# Reshaping a minibinder for an Acetobacterium TetR regulator

Target, a TetR family transcriptional regulator from Acetobacterium (possibly a single domain of it): MAKWEKKEKRIDDIVNAAVEIFLEKGFEGASMAAIAEKAQISKGGLYHHFSSKDEILYYANEKLNEPIYEYVRLASENSDPAAGIRWYIKSYISYWLEHQKELTFFFLSMIKALSSPEIWKSYEEYYHQMINFIEKLFEKGVRSGQFREHNTRASAVTLMSALDGVLSYLVMSDGTSLDAILADFEDRFINTVLIEKN

Starting design, an 85-residue minibinder: MKLDFLNADDLKALIERIRKELDYVEDLLDDDDDDDDIAIAHLAYIGMFFFLYYIAKKDSGDDDDDDDEIIDELFDRFLSLVRRI

Computed backbone of the complex, before any changes:
């Protein structure tokens, strides 16, 4: 096993410890020393990888979003664009419902980043990249003749915002059924743009 | 028991971001040649920020009535921009 693989496992252990500390003590109550203790490494060892808890916060959220990047890639490989988008919507919601603590961490981290322009720029880059990927899913439907011409950028931004909004609501309340939500997304984002065959 | 993840400065930053996004949308809508589809997309994005304010307020334990008055004014402004679409 290469040295690089052991380093990546060390970083994953630091990130997992940091997420637990942030959720237990809050961001303000968390310290580099507490994170190092939880990760079972020295404070100097922690500083070798990360210069601040802000940097750890950003990196932890990047790691949590890795499956979402994979979902959009798999959706883009679907030969049926509507089915690809439908699958992405379900996969996105299902993933975060199974990882609700991590989702709460993601939302609170995004709000925290608003007070840090450098870190917020990284969140903007993430959203810009994701919006571009989702727009291409809708564009594929238009090019294939499955979808009528429409503002595919607006569809992408609106879908991404609606997904996060619904998740924040589902985490905060004992809620509407998942099936009802998925049916509404189908109607609003797919059925409105589908070209009927008859 | 609060998580104490956020503080009062974080809530103020969120409020200022909502204001900034509303300013941007208003500028887009005031320019008749601008792309209304971009404005529509940003209005949806701003809607998400209002949900995040709710989450942030519940988490922080901030009970400042001034923040609530500001957010109400911003929400009224948001609705007025939506009606222009």
């Amino acid at each position: 096993m290469a040295k690089w693989e052991k380093k990546e496992k060390r970083i994953d252990d630091i990130v997992n410890a940091a997420v637990e500390i942030f959720l237990e003590k809050g961001f303000e109550g968390a310290s580099m020393a507490a994170i190092a203790e939880k990760a079972q490494i020295s404070k100097g060892g922690l500083y070798h990888h990360f210069s601040s808890k802000d940097e750890i916060l950003y990196y932890a959220n990047e790691k949590l979003n890795e499956p979402i990047y994979e979902y959009v890639r798999l959706a883009s490989e679907n030969s049926d664009p509507a089915a690809g988008i439908r699958w992405y919507i379900k996969s996105y919601i299902s993933y975060w419902l199974e990882h609700q603590k991590e989702l709460t961490f993601f939302f609170l981290s995004m709000i925290k980043a608003l007070s840090s322009p450098e870190i917020w720029k990284s969140y903007e880059e993430y959203y810009h990249q994701m919006i571009n990927f989702i727009e291409k899913l809708f564009e594929k439907g238009v090019r294939s003749g499955q979808f009528r011409e429409h503002n595919t950028r607006a569809s992408a931004v609106t879908l991404m915002s609606a997904l996060d909004g619904v998740l924040s609501y589902l985490v905060m309340s004992d809620g509407t059924s998942l099936d009802a939500i998925l049916a509404d997304f189908e109607d609003r984002f797919i059925n409105t743009v589908l070209i009927e065959k008859n | 028991m609060k998580l104490d993840f956020l503080n009062a400065d974080d809530l103020k930053a969120l409020i200022e971001r909502i204001r900034k996004e509303l300013d941007y949308v208003e500028d887009l809508l005031d320019d008749d040649d601008d792309d209304d589809d971009i404005a529509i997309a940003h209005l949806a994005y701003i809607g998400m920020f209002f949900f995040l304010y709710y989450i942030a307020k519940k988490d922080s334990g901030d009970d400042d009535d001034d923040d609530d008055e500001i957010i109400d004014e911003l929400f009224d402004r948001f609705l007025s921009l939506v009606r222009r679409i």

The site was a mostly helical surface of the target, comprising residues 22 to 27, a stretch from Phe105 to Trp120, and another from Asn151 to Met172. All structures and outcomes here were computed, and none was measured. The starting design could not be placed on the target with confidence. Each mutant was made from, and compared with, the best design so far, called the baseline.

## The first helix and the loop before it

R17K, in the binder's first helix, ranked higher than the start and became the baseline. The complex now had a credible pose, with Lys17 resting against the target's Leu114 and Trp120. Lysine keeps arginine's positive charge but has a smaller tip, which may sit more easily beside these nonpolar side chains. With no reliable earlier pose to compare, that was only a guess.

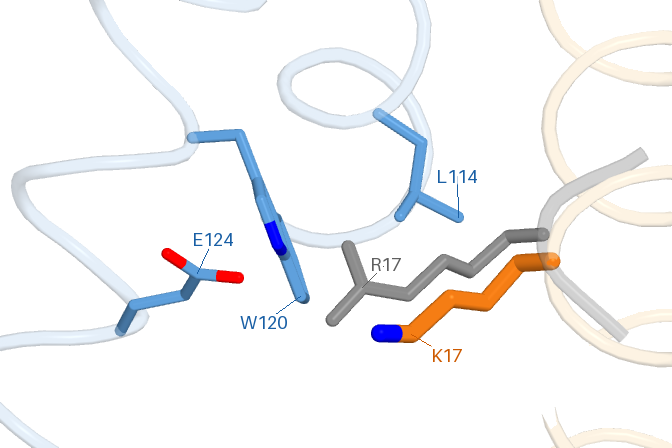
The R17K swap near the target's Leu114, Trp120 and Glu124, with the old side chain gray, the new one orange and target residues blue. These views use one predicted model apiece and draw its polar contacts as dashes; the text counts only contacts that most of the models share.

F5W/D9Y was predicted to bind far worse and was dropped. Phe5, in the binder's opening loop, had nestled among the target's Phe22, Phe105, Leu108 and Ser109, while Asp9 only grazed Ser115. The mutant had no dependable pose. Tryptophan may have been too large for the space around Phe5, although the new tyrosine could also have been responsible.

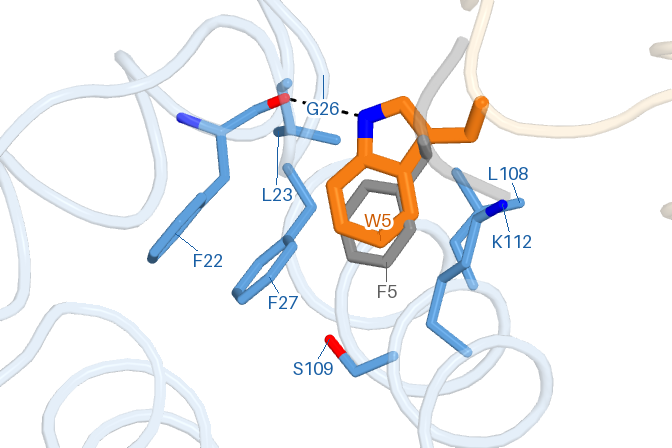
The F5W swap, shown with the target's Phe22, Phe27, Leu108 and Ser109.

With L14V, computed binding went up, and the swap was kept. The binder's Leu14 had leaned on the target's Leu114, whereas the shorter valine just brushed Ile111 and Leu114. In the second helix, Met48 gained contact with the target's Met110, and Ile55 traded the target's Met172 for Val171. The smaller side chain perhaps let the helices settle differently.

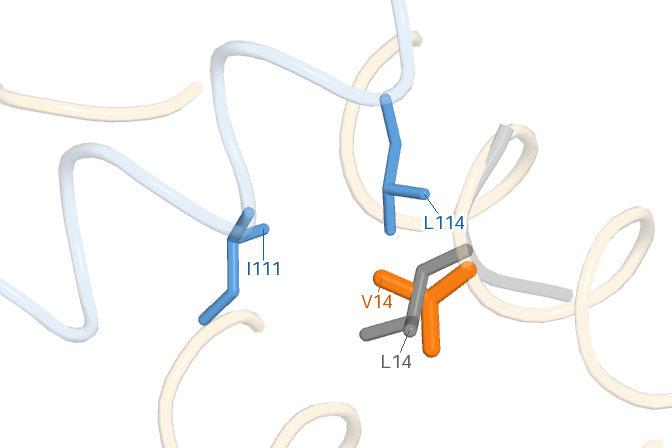
The L14V swap beside the target's Ile111 and Leu114.

L6Q/D59A ranked far lower, leaving the baseline unchanged. The binder's Leu6 had covered the target's Leu108, Ile111 and Lys112, and Asp59, in the second helix, had also met Leu108. After the swaps, the binder could no longer be placed reliably. A polar glutamine on that greasy patch was a plausible cause, but the two changes were not separated.

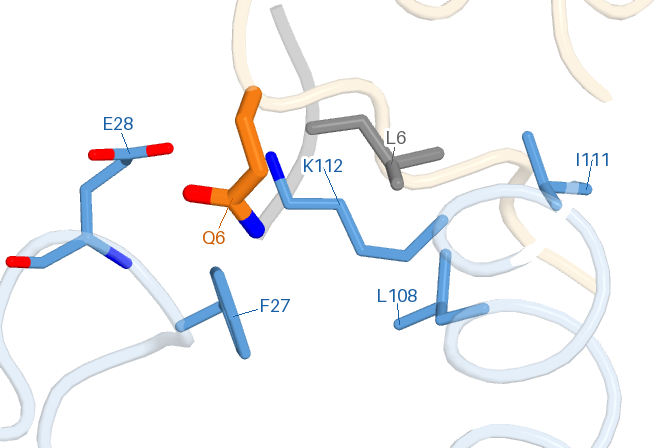
The L6Q swap overlaid on the earlier design's pose, near the target's Leu108, Ile111 and Lys112.

## Along the second helix

Predicted binding was stronger for Y45V/M48F/F51G, which became the baseline. Phe48 retained the methionine's contacts with the target's Met110, Asp164 and Gly165 and added Phe107. A flat ring suits such a spot, since it can meet another aromatic group and lie close to a helix where glycine leaves room.

The other two swaps removed bulk. Tyr45 had skimmed the target's Trp120 and Ser161, and Val45 skimmed Val157 and Ser161. Phe51 had pressed against the target's Ser168, Tyr169 and Met172, while Gly51 kept only a faint touch on Ser168. Elsewhere, Ile55 moved back from Val171 to Met172, Lys17 left Leu114, and Ile38 left the target's Ala154. One large ring may have made way for a better placed one, but no single swap could be credited.

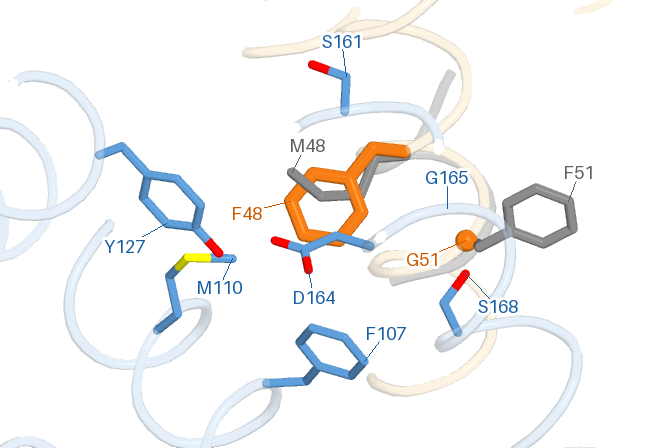
The M48F and F51G swaps, with the target's Phe107, Met110, Asp164, Gly165 and Ser168.

G47D left computed binding about level and was not kept. The binder's Gly47 had no consistent partner, and aspartate reached the target's Tyr169 only lightly. Leu3, in the opening loop, also picked up the target's Leu23. The position appeared to have room for a side chain without gaining from this one.

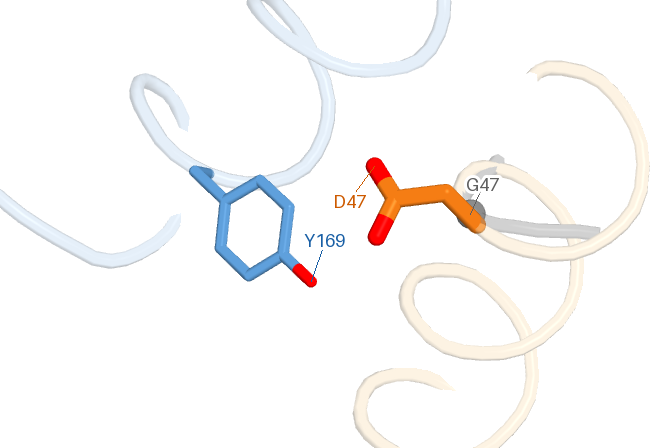
The G47D swap next to the target's Tyr169.

D59L also ranked about the same, so Asp59 stayed. Both side chains lay against the target's Leu108. The binder's Ala13 gained Ser115 and Lys58 hydrogen-bonded to the backbone of Met172, while Ala56 lost Ile111. Leucine might seem the natural partner for another leucine, but this position apparently did not need to be hydrophobic.

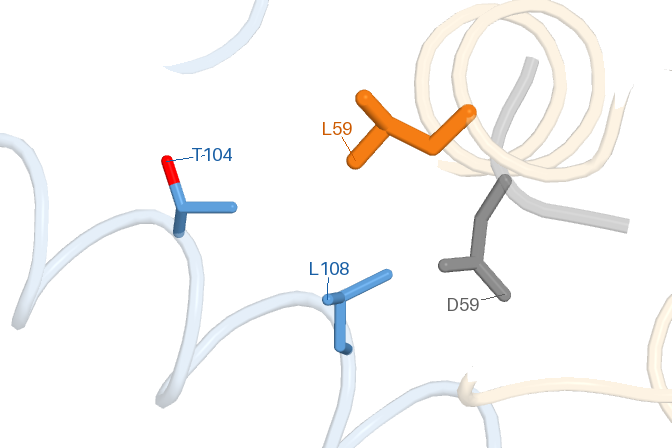
The D59L swap near the target's Thr104 and Leu108.

A13I/A41S/F48N was expected to hurt badly and was discarded. In the baseline, Ala13 sat against the target's Leu114, Ala41 against Ala154 and Val157, and Phe48 across Phe107, Met110, Asp164 and Gly165. The mutant yielded no trustworthy pose. Replacing the ring with a small polar amide probably cost nonpolar contact, though crowding at position 13 or a hydroxyl at position 41 could have contributed.

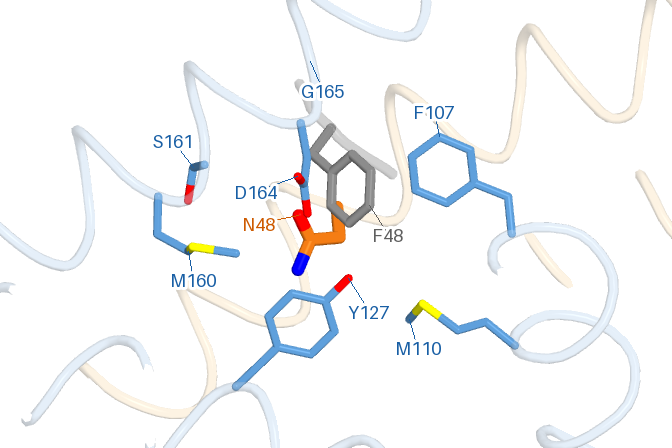
The F48N swap, with the target's Phe107, Met110, Asp164 and Gly165 around it.

Computed binding went down with I55T, and isoleucine was retained. The binder's Ile55 had fitted against the target's Phe107, Ser168 and Met172. Threonine lost Phe107 and only grazed the others. Both residues branch near the backbone, but threonine is shorter and carries a hydroxyl, so this lone swap suggested a need for nonpolar reach.

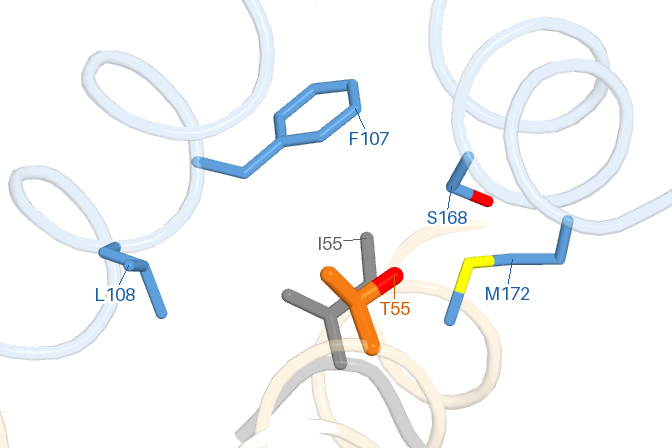
The I55T swap among the target's Phe107, Leu108, Ser168 and Met172.

A44R/F49K was predicted to bind much worse and went no further. The binder's Ala44 had been tucked against the target's Thr158, and Phe49 against Leu114 and Trp120. No convincing pose remained. Arginine may not have fitted where a methyl group had been, and lysine put a charge in place of an aromatic contact. Either could have explained the drop.

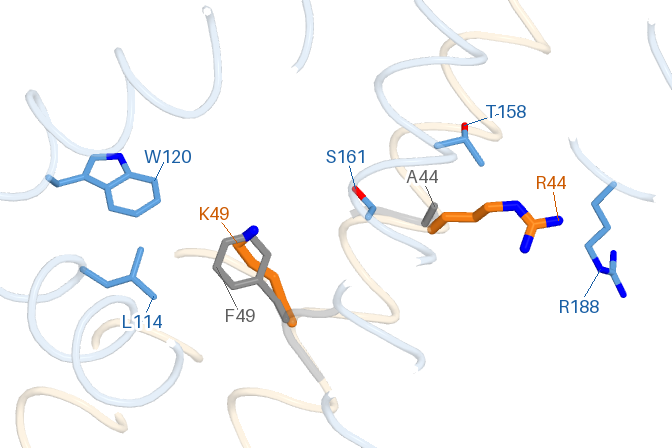
The A44R and F49K swaps, with the target's Leu114, Trp120, Thr158 and Ser161.

Y24K/Y54L ranked higher and took over as the baseline. Position 24, in the first helix, had no lasting contact with the target before or after. Tyr54 had met the target's Met172, and Leu54 reached both Met172 and Tyr169. The binder's Lys17 regained Leu114, and Lys58 settled against Met172. The contacts pointed to a better fit for leucine, although an indirect effect of Lys24 could not be excluded.

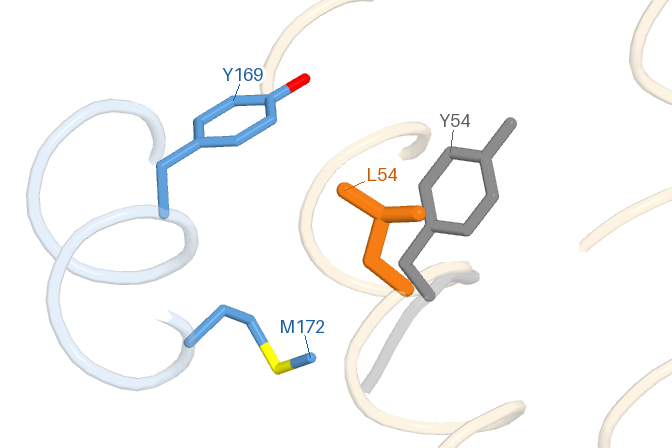
The Y54L swap beside the target's Tyr169 and Met172.

## The amino terminus and the rim of the site

L3K/D4P was predicted to bind better, and both swaps were carried forward. The binder's Leu3 had rested on the target's Gly26. Lys3 instead lay along Lys25 and formed a hydrogen bond between its own backbone and that of Glu24. Asp4 had brushed the target's Glu28, whereas Pro4 brushed Lys25 and Gly26, and Phe5 exchanged Gly26 for Leu23. Proline restricts a loop's motion and may have favored this arrangement. Removing an acid near the target's glutamates might also have mattered.

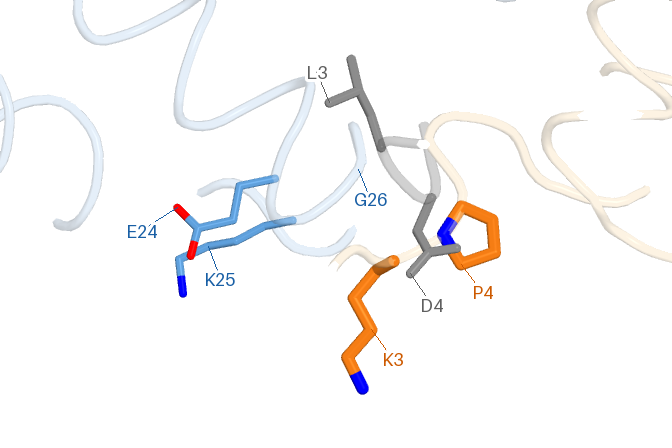
The L3K and D4P swaps, with the old binder overlaid on the new pose near the target's Glu24, Lys25 and Gly26.

K2N made no real difference to the ranking and was set aside. The binder's Lys2 had lightly touched the target's Leu23 and Glu24, and asparagine sat more firmly against Glu24. Closer contact so near the chain's end seemed to count for little.

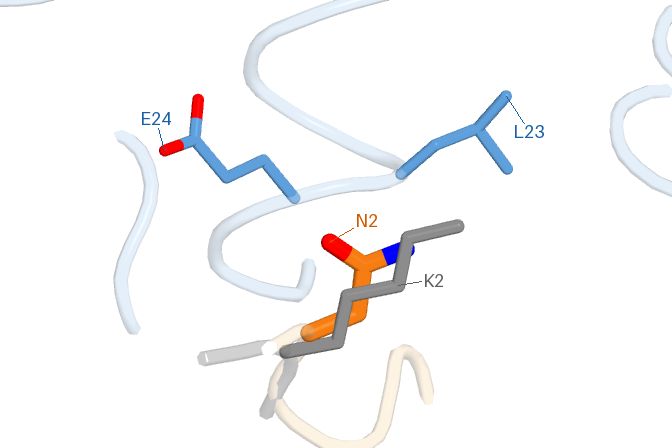
The K2N swap near the target's Leu23 and Glu24.

Predicted binding held steady with D9N/D72E, and the baseline stood. The binder's Asn9 grazed the target's Ser115 just as aspartate had. Position 72, in the third helix, had no regular target contact with either acid. Both were conservative changes outside the core of the interface.

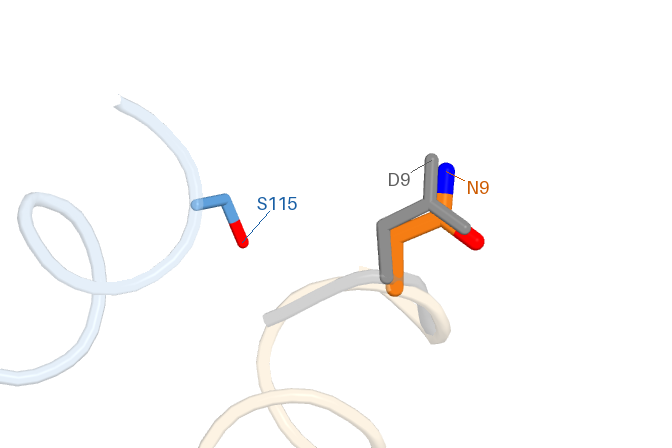
The D9N swap beside the target's Ser115.

G47D, tried again on the newer baseline, once more ranked about the same and was not adopted. By now, the backbone of the binder's Gly47 was hydrogen-bonded to the target's Tyr169. Asp47 also bonded to Tyr169, but the backbone bond from Gly51 to that tyrosine disappeared, so the aspartate seemed to offer no net gain.

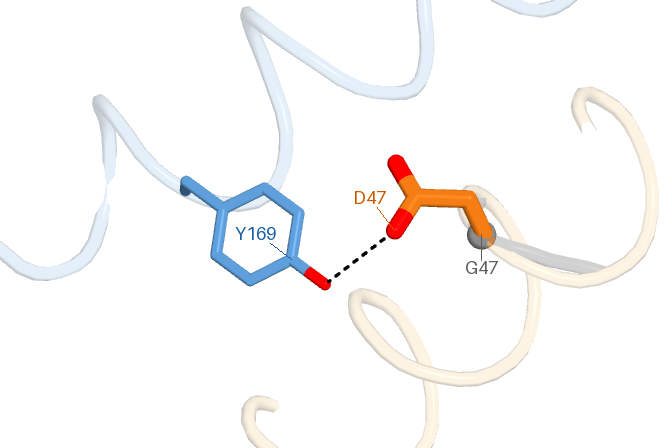
The G47D swap on the newer baseline, with the target's Tyr169.

For F5L/F49H, predicted binding was far weaker, and the mutant was rejected. The binder's Phe5 had been surrounded by the target's Phe22, Leu23, Phe105, Leu108 and Ser109, with its backbone hydrogen-bonded to that of Phe27. Leucine kept only Leu108. His49 made no stable contact where phenylalanine had met Leu114 and Trp120. Although Lys2 gained the target's Glu24, Ile55 lost Val171, and Gly47 and Gly51 lost their bonds to Tyr169. A smaller side chain at one anchor and a more polar ring at another probably loosened the whole interface, in unknown shares.

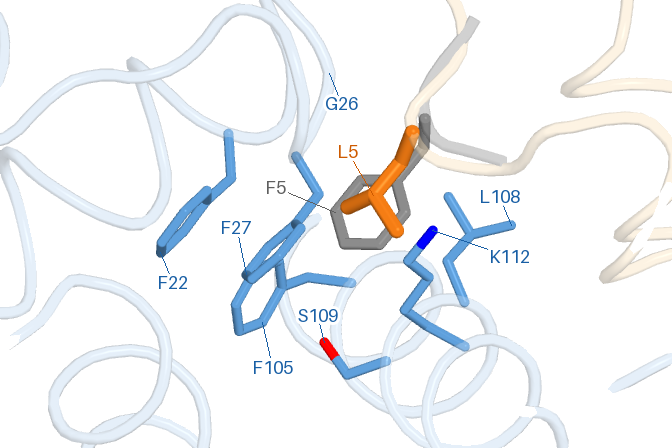
The F5L swap, with the target's Phe22, Phe27, Phe105, Leu108 and Ser109.

## The interface as a whole

The best design was the L3K/D4P mutant, which also carried R17K, L14V, Y45V/M48F/F51G and Y24K/Y54L. It ranked far higher than the start and had a confidently predicted interface.

Final design: MKKPFLNADDLKAVIEKIRKELDKVEDLLDDDDDDDDIAIAHLAVIGFFFGLYLIAKKDSGDDDDDDDEIIDELFDRFLSLVRRI

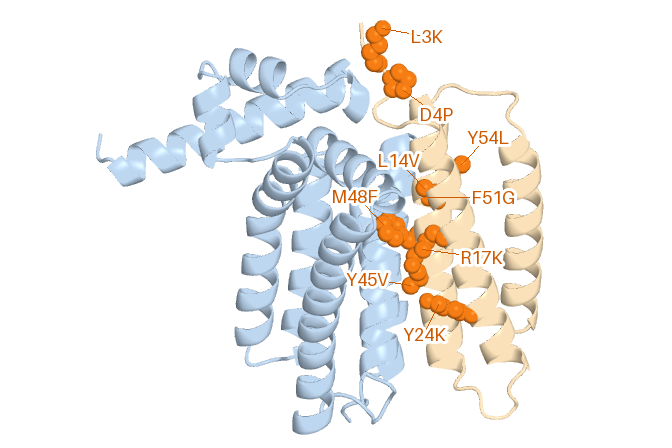
The final complex, with the target pale blue, the binder pale orange and the side chains that differ from the start as orange spheres.

The predictions favored a mainly nonpolar face. The binder's Phe5 and Leu6 covered the target from Phe22 and Phe105 across to Ile111, Phe48 lay over Phe107, Met110 and Gly165, and Phe49 met Leu114 and Trp120. Ile55 bridged Phe107 and Met172, supported by Leu52 and Leu54. Valine was preferred to leucine at position 14 and lysine to arginine at 17, while small residues at 13, 41, 44 and 51 accompanied close contact.

Polar links completed the modelled interface. The backbones of the binder's Lys3 and Phe5 bonded to the target's Glu24 and Phe27, and those of Gly47 and Gly51 to Tyr169. The binder's Asp10 formed a salt bridge with Lys112 and a hydrogen bond with Ser115, and Asp35 bonded to Asn151. Positions 2, 9, 47, 59 and 72 tolerated some change without benefit.

The predictions argued against polar or charged replacements at binder positions 6, 48, 49 and 55, against resizing Phe5, and against enlarging the alanines at 13, 41 and 44. Only the warning at position 55 rested on a single swap, and the others were inferred from combined changes.